Nanobody mutations at the surface of ArsC

An arginine in a helix of the target, arsenate reductase ArsC from Methanomicrobiaceae, brings a long, positively charged side chain to the site examined here. The binder is a nanobody. None of these designs has been made or assayed, so every structure and binding effect is a computed prediction.

Target sequence: MTKSKVLFVCSHNAGRSQMAEAYLNARYGDRYAAYSAGNFPSSRMNAVTLRVMAEAGIPMDGYAPKPLDGFMADHFAVAARLCTCADPSLRLPAADRVIERLFPDPSEFYGSEEEKLRGFREVRDLIFAWVDETFGDADG

Starting nanobody: DVQLQESGGGLVQAGGSLRLSCAASGSILSFIIMGWWRQAPGKEREFVARIFSGGKTNLADSVKGRFTISIDSAENTLALQMNRLKPEDTAVYYCFAFRGSSYWGQGTQVTVSS

Backbone model:
Amino acid sequence: MTKSKVLFVCSHNAGRSQMAEAYLNARYGDRYAAYSAGNFPSSRMNAVTLRVMAEAGIPMDGYAPKPLDGFMADHFAVAARLCTCADPSLRLPAADRVIERLFPDPSEFYGSEEEKLRGFREVRDLIFAWVDETFGDADG
Amino acid sequence: DVQLQESGGGLVQAGGSLRLSCAASGSILSFIIMGWWRQAPGKEREFVARIFSGGKTNLADSVKGRFTISIDSAENTLALQMNRLKPEDTAVYYCFAFRGSSYWGQGTQVTVSS
């Protein structure tokens, strides 16, 4: 069975795009193979991202930010940009469908541990809902 | 506030079967993700199985082909059917549910003797 490839892109690939990759693979992995990358990848995953995904029952041990350059020779069914990256020269790899669906930057929810967690949870839930809407089939 | 209660644990011989159930205080169909995790003595809690609303399931590699996760909507329960049990399956098994917040049961002991 050939799975449709999906690429999620954020600037740092340490939060939003990683959430989308992990969720799509967990819930829709029989039809899709999800990947994520960034044009300015961080050195490591955001720890709050790892925590809020584990709270949803989707632990992400071993996930790491990845450079977009490694995906530019591939072809995707869908390539989706999830962040407000300001680089106008950003190029996505070849894709049958290109989506721009911007989510708030959860790292901007600094403050107490509780405030940070709340912000990341909200973005996680928005991403889950969007993935379900975009890649889920209607029942029947 | 959601409460989860596991049942069905116990002592079983290797090669045997057990069926765990998890009852929820509200509608079990209201959760996006439900599942089972387990914790053996001296180890961290580990994923066993999950089921998404709509019916898609994931199983840990160590239990594929032996365990089945399901929802019994008539009984309002989540179930884990465990077949061909091995001593390494010995653990406390926890019911898990997620809808914006995470909910955990108190755990039920499963002991597999050789």

Residues are numbered sequentially along each chain, without an antibody numbering scheme. Mutations are always in the binder, and each trial is compared with the baseline, the best design so far.

1. What is p.Asn58Trp predicted to do to binding? Binder Asn58, in CDR2, hydrogen-bonds to the backbone of target Ala26. The mutation severely impairs predicted binding, and the baseline stays. No reliable bound arrangement emerges, so new contacts cannot be read. Tryptophan is probably too bulky to replace a small amide so close to the target backbone.

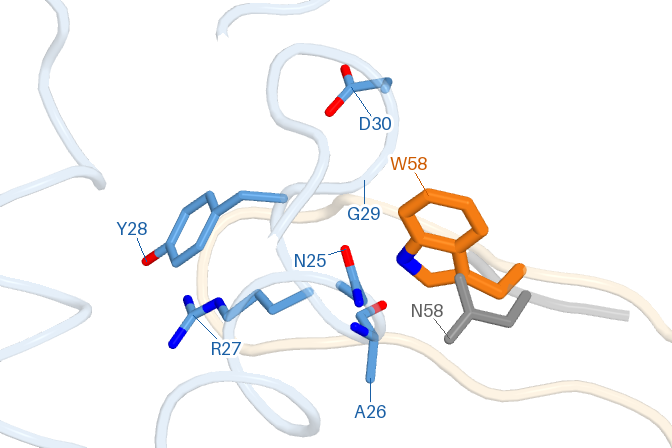
Position 58 in p.Asn58Trp near target Ala26 and Arg27, with the old side chain gray, the new one orange and target residues blue. Dashes in these pictures mark polar contacts in a single prediction; the text follows the consensus of the predictions, so the two can differ.

2. Is p.Ile32Ser tolerated without loss of predicted affinity? Binder Ile32, in CDR1, only grazes target Tyr23 and Arg27. Yes, predicted affinity is about the same, and the baseline is kept. Ser32 makes no lasting contact. Elsewhere, binder Phe98 gains target Glu55 but loses Phe128, and binder Ile33 leaves target Ile58. The isoleucine at 32 apparently contributes little.

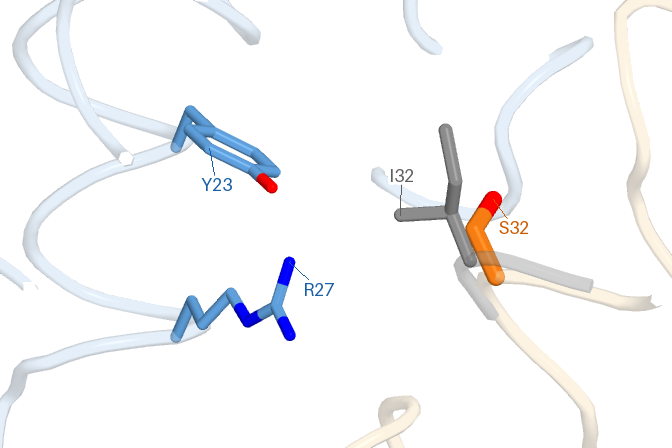
The p.Ile32Ser site with target Tyr23 and Arg27.

3. Is the p.Ile32Leu variant predicted to bind more tightly than the baseline? The mutation replaces the same isoleucine, with its faint touch on target Tyr23 and Arg27. Yes, it binds more tightly in the model and becomes the baseline. Leu32 brushes those residues and also target Phe128 and Asp132, while binder Phe98 gains packing on target Glu55. Leucine branches farther from the backbone, which may let it reach nonpolar surface that isoleucine and serine miss.

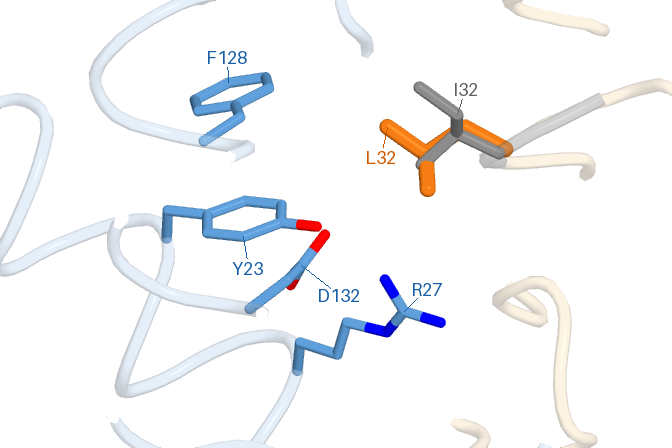
The p.Ile32Leu site with target Tyr23, Arg27, Phe128 and Asp132.

4. How does p.Phe52Ser + p.Phe98Met + p.Gly100Ser affect modelled binding? Binder Phe52, in CDR2, rests on target Tyr23, Ala26 and Arg27. In CDR3, Phe98 lies against target Glu55, Ala56 and Arg124, and Gly100 skims Arg124. Modelled binding is far weaker, and the set is dropped. The variant finds no convincing placement. Losing both aromatic rings is a plausible cause, but no single mutation can be blamed.

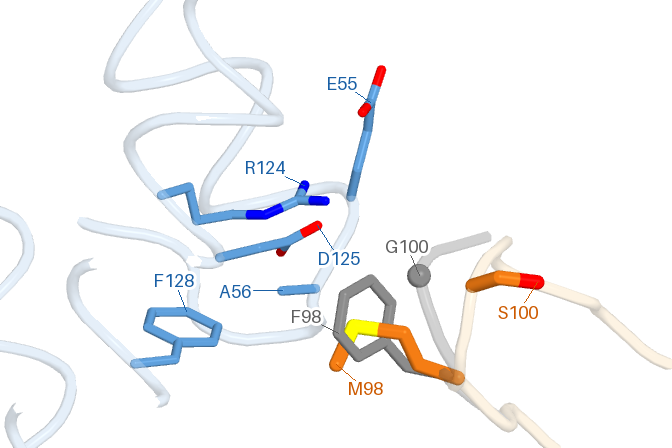
The p.Phe98Met and p.Gly100Ser sites, overlaid on the baseline pose, with target Glu55, Ala56, Arg124 and Phe128.

5. Does predicted affinity hold up under p.Asn58Ser? The binder's asparagine supplies the hydrogen bond to the backbone of target Ala26. No, predicted affinity falls, and Asn58 stays. Ser58 makes only glancing contact with Ala26. Its hydroxyl can form hydrogen bonds, but the side chain is probably too short to make this one.

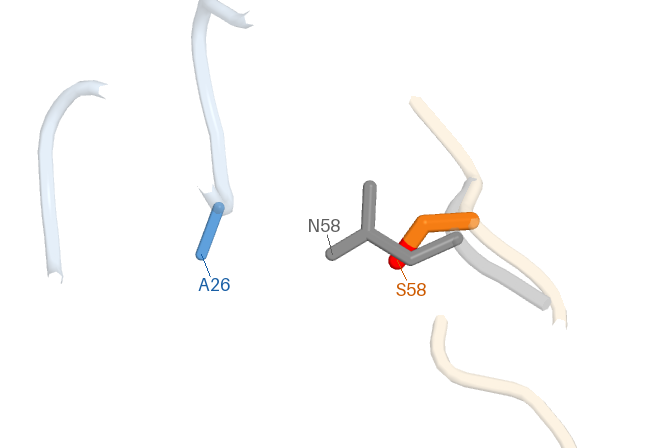
The p.Asn58Ser site with target Ala26.

6. Is p.Phe52Asp expected to bind more tightly than the baseline? The ring of binder Phe52 covers parts of target Tyr23, Ala26 and Arg27. No, it is expected to bind far less tightly and is discarded. No dependable complex is obtained. Aspartate could in principle pair with Arg27, but this spot seems to need a broad nonpolar surface more than a charge.

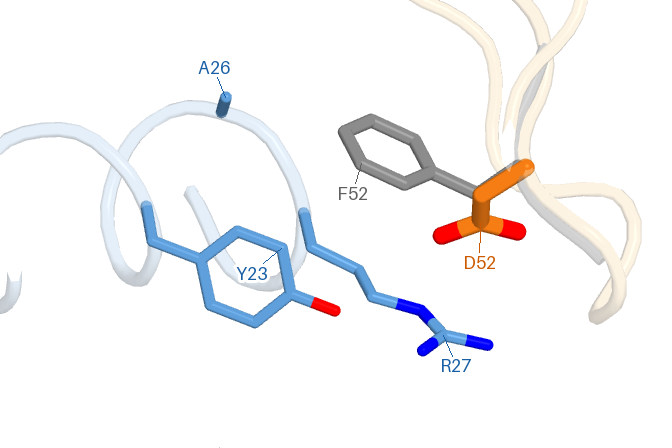
The p.Phe52Asp site, overlaid on the baseline pose, with target Tyr23, Ala26 and Arg27.

7. What does p.Arg50Gln + p.Phe52Val + p.Ser53Glu do to predicted binding? In the binder's CDR2, Arg50 hydrogen-bonds to the backbone of target Gly57, Phe52 packs against target Tyr23, Ala26 and Arg27, and Ser53 bonds to Arg27 through both backbone and side chain. The combination greatly weakens predicted binding and is not kept. Its position on the target is unresolved. Removing the ring may be enough, although the effects of the three mutations cannot be separated.

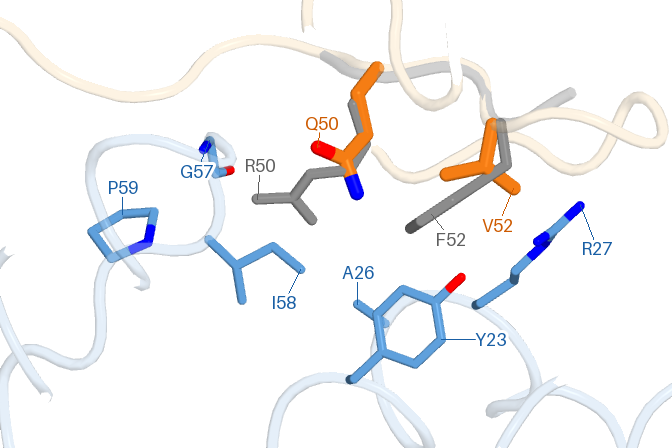
The p.Phe52Val and p.Arg50Gln sites, overlaid on the baseline pose, with target Tyr23, Ala26, Arg27 and Gly57.

8. Is p.Asn58Asp tolerated without a drop in computed affinity? The amide of binder Asn58 bonds to the backbone of target Ala26. No, computed affinity drops, and the baseline stands. Asp58 hardly meets Ala26. Aspartate has nearly the same shape but lacks the amide NH2, which suggests that asparagine donates its hydrogen bond to a backbone carbonyl.

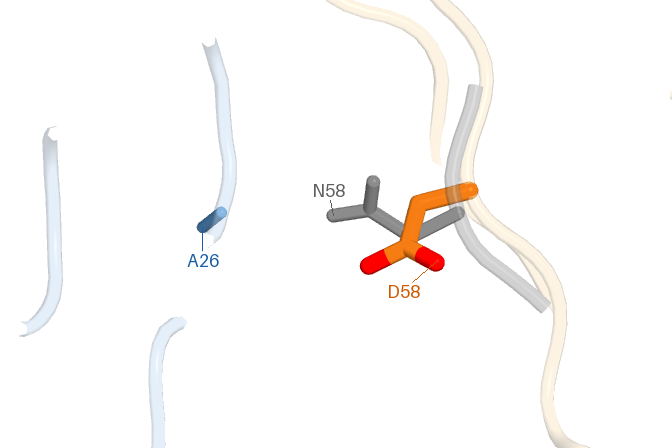
The p.Asn58Asp site with target Ala26.

9. Does p.Asn58Phe give tighter modelled binding than the baseline? Again the mutation replaces the binder's hydrogen-bond partner for target Ala26. No, modelled binding is weaker, and the variant is set aside. Phe58 packs against target Ala26 and Arg27, and binder Ile33 gains contact with target Ala56. The extra packing apparently does not repay the lost hydrogen bond.

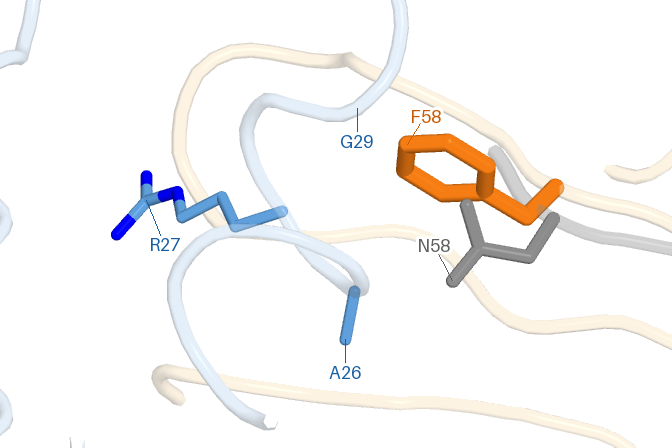
The p.Asn58Phe site with target Ala26, Arg27 and Gly29.

10. What effect is p.Asn58Thr expected to have on binding? Binder Asn58 reaches the backbone of target Ala26 with its amide. The mutation impairs predicted binding, so asparagine remains. Thr58 just brushes Ala26. As in serine, the hydroxyl sits close to the binder's own backbone and probably falls short.

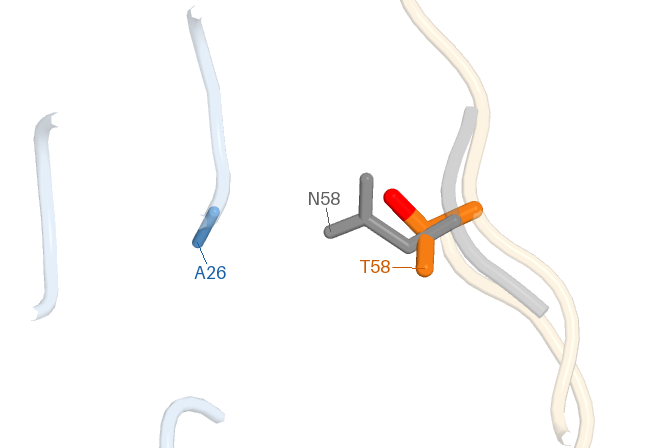
The p.Asn58Thr site with target Ala26.

11. Is p.Phe52Leu + p.Phe96Tyr + p.Ser102Asp tolerated without loss of predicted affinity? Binder Phe52 lies on target Tyr23, Ala26 and Arg27. In CDR3, Phe96 packs against target Ala56 and Gly57, and Ser102 hydrogen-bonds to the backbone of target Glu55. No, the predicted loss is large, and none is carried forward. The model offers no trustworthy complex. A smaller side chain at 52, an added hydroxyl at 96 or a negative charge near target Glu55 could each contribute.

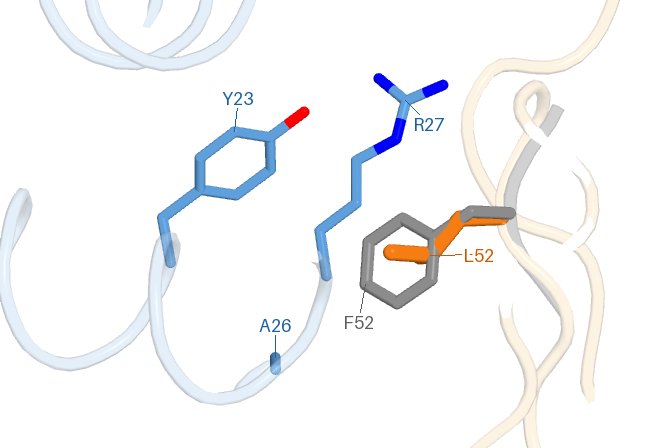
The p.Phe52Leu site, overlaid on the baseline pose, with target Tyr23, Ala26 and Arg27.

12. Is the p.Ser53Asp variant predicted to bind more tightly than the baseline? Binder Ser53 hydrogen-bonds to target Arg27 through its backbone and hydroxyl. Yes, predicted binding is tighter, and this is the new baseline. Asp53 forms a salt bridge with Arg27. A short carboxylate probably suits the positive guanidinium group better than a neutral hydroxyl does, and Phe52 remains in place next door.

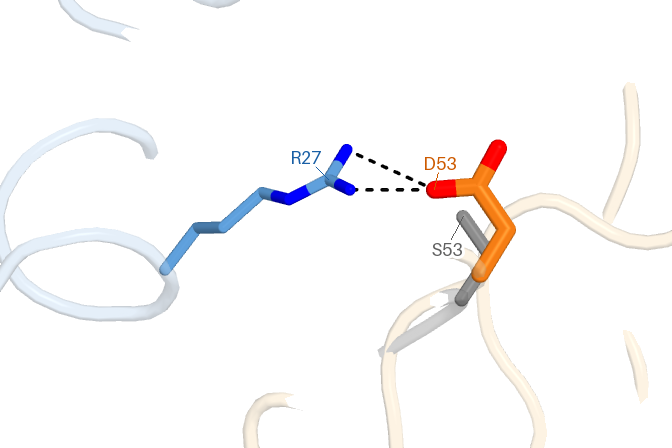
The p.Ser53Asp site with target Arg27.

13. How does p.Leu32Ile + p.Ile33Leu + p.Lys56His affect computed binding? In the binder's CDR1, Leu32 lightly touches target Tyr23, Arg27, Phe128 and Asp132, and Ile33 packs against target Ile58. Binder Lys56, in CDR2, forms a salt bridge with target Asp30 but sits near the like-charged Arg31. Computed binding weakens, and the baseline is unchanged. Ile32 grazes only target Tyr23 and Arg27, Leu33 skims target Ala56, Gly57 and Ile58, and His56 rests on target Arg27 and Asp30. Binder Trp37, Phe52 and Gly100 lose contact with target Pro59 and Tyr23 and a backbone hydrogen bond to Arg124, respectively. Undoing the gain of trial 3 may explain part of the decline.

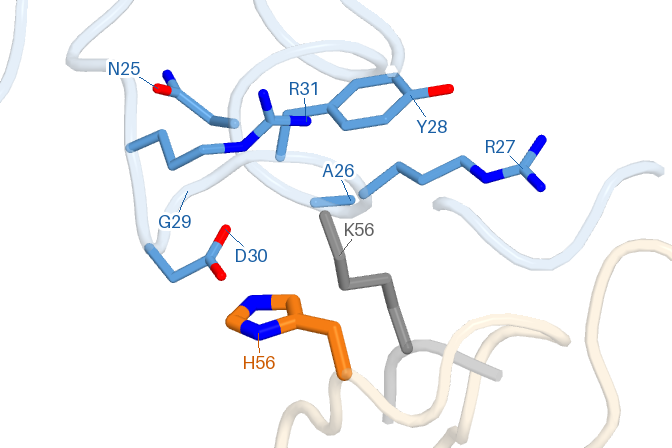
The p.Lys56His site with target Arg27, Asp30 and Arg31.

14. Is p.Ile28Val + p.Ile33Leu + p.Lys56Asn tolerated without loss of predicted affinity? Binder Ile28, in CDR1, has no lasting target contact, Ile33 lies against target Ile58, and Lys56 pairs with target Asp30 close to Arg31. Yes, predicted affinity even improves, and all three enter the baseline. Val28 stays clear of the target, and Leu33 skims target Ala56, Gly57 and Ile58. Asn56 packs against target Arg27 and hydrogen-bonds to its backbone. Binder Leu32 and Asn58 gain packing on target Phe128 and Ala26, respectively, while binder Phe52, Phe98 and Gly100 give up target Tyr23, Phe128 and the Arg124 hydrogen bond. The new backbone bond and relief of repulsion from Arg31 may help, but this trial isolates none of the mutations.

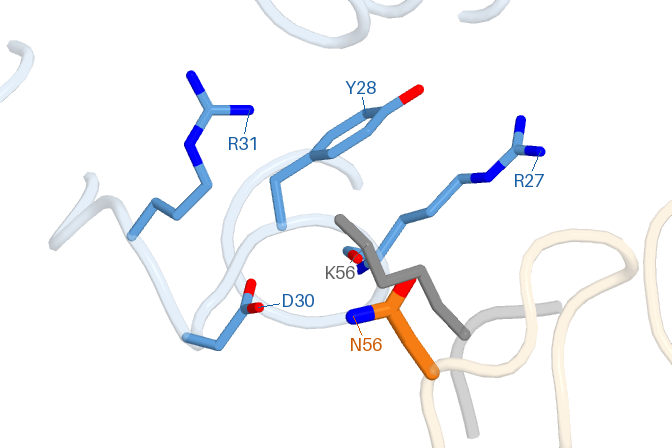
The p.Lys56Asn site with target Arg27, Asp30 and Arg31.

15. Is p.Asn56Glu expected to bind more tightly than the baseline? Binder Asn56 lies against target Arg27 and hydrogen-bonds to its backbone. No, it is expected to bind less tightly, and Asn56 is retained. Glu56 keeps the packing and forms a salt bridge with Arg27, but the backbone bond disappears. Binder Phe52 regains target Tyr23, while binder Trp37 loses target Pro59. The bridge may add little because binder Asp53 already pairs with Arg27, and the new charge may be unwelcome near target Asp30.

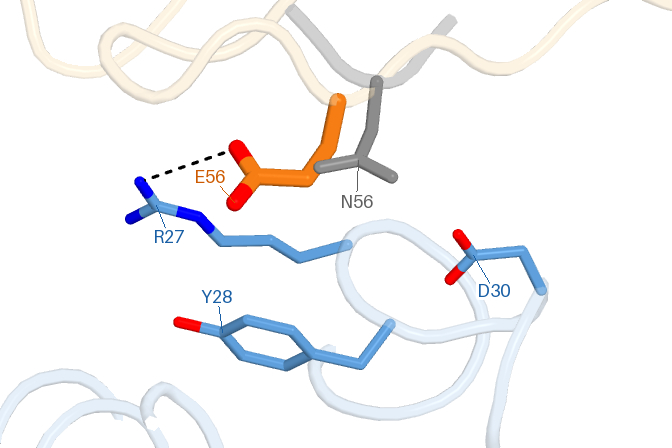
The p.Asn56Glu site with target Arg27, Tyr28 and Asp30.

16. What is p.Phe96Gly predicted to do to binding? Binder Phe96 packs against target Ala56 and Gly57. Predicted binding is much weaker, and the baseline stays. No credible bound arrangement is found. These small target residues offer a surface that a ring can cover, and glycine probably leaves a gap there while also loosening the base of CDR3.

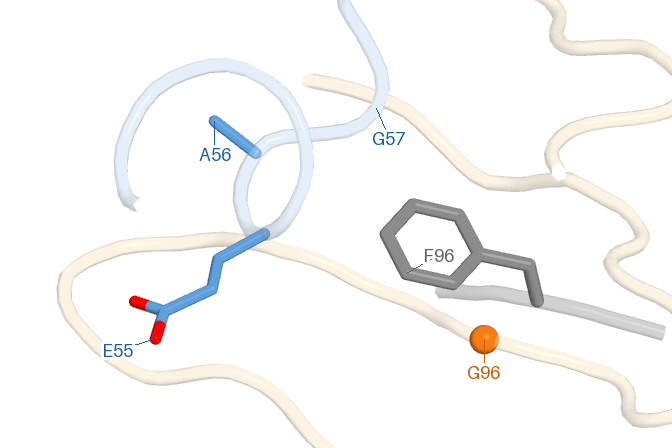
The p.Phe96Gly site with target Glu55, Ala56 and Gly57.

The best design overall comes from trial 14 and carries p.Ile28Val + p.Ile32Leu + p.Ile33Leu + p.Ser53Asp + p.Lys56Asn. Its predicted binding is far better than that of the starting nanobody, and its interface is modelled with confidence.

Final sequence: DVQLQESGGGLVQAGGSLRLSCAASGSVLSFLLMGWWRQAPGKEREFVARIFDGGNTNLADSVKGRFTISIDSAENTLALQMNRLKPEDTAVYYCFAFRGSSYWGQGTQVTVSS

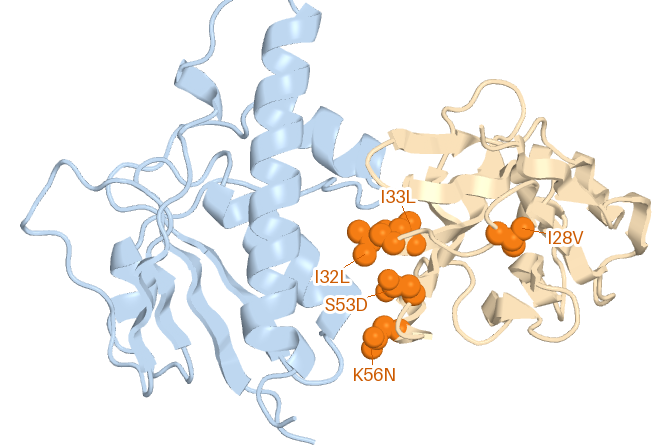
The whole final complex, with the target pale blue, the binder pale orange and side chains that differ from the start as orange spheres.

Around target Ala26 and Arg27, the predictions favor a binder with phenylalanine at 52 for packing, aspartate at 53 for a salt bridge, and asparagines at 56 and 58 for hydrogen bonds to the target backbone. Around target Glu55 to Pro59, they favor keeping the ring of binder Phe96, and they prefer leucine at binder position 32, which reaches target Phe128. Binder Trp37 in the framework and Phe98 add packing, while Arg50 and Ser102 add hydrogen bonds to the target backbone, though none of these four is varied alone. The predictions argue against removing the rings at 52 or 96, and against trading the amides at 56 and 58 for acids or that at 58 for a ring or short hydroxyl side chain.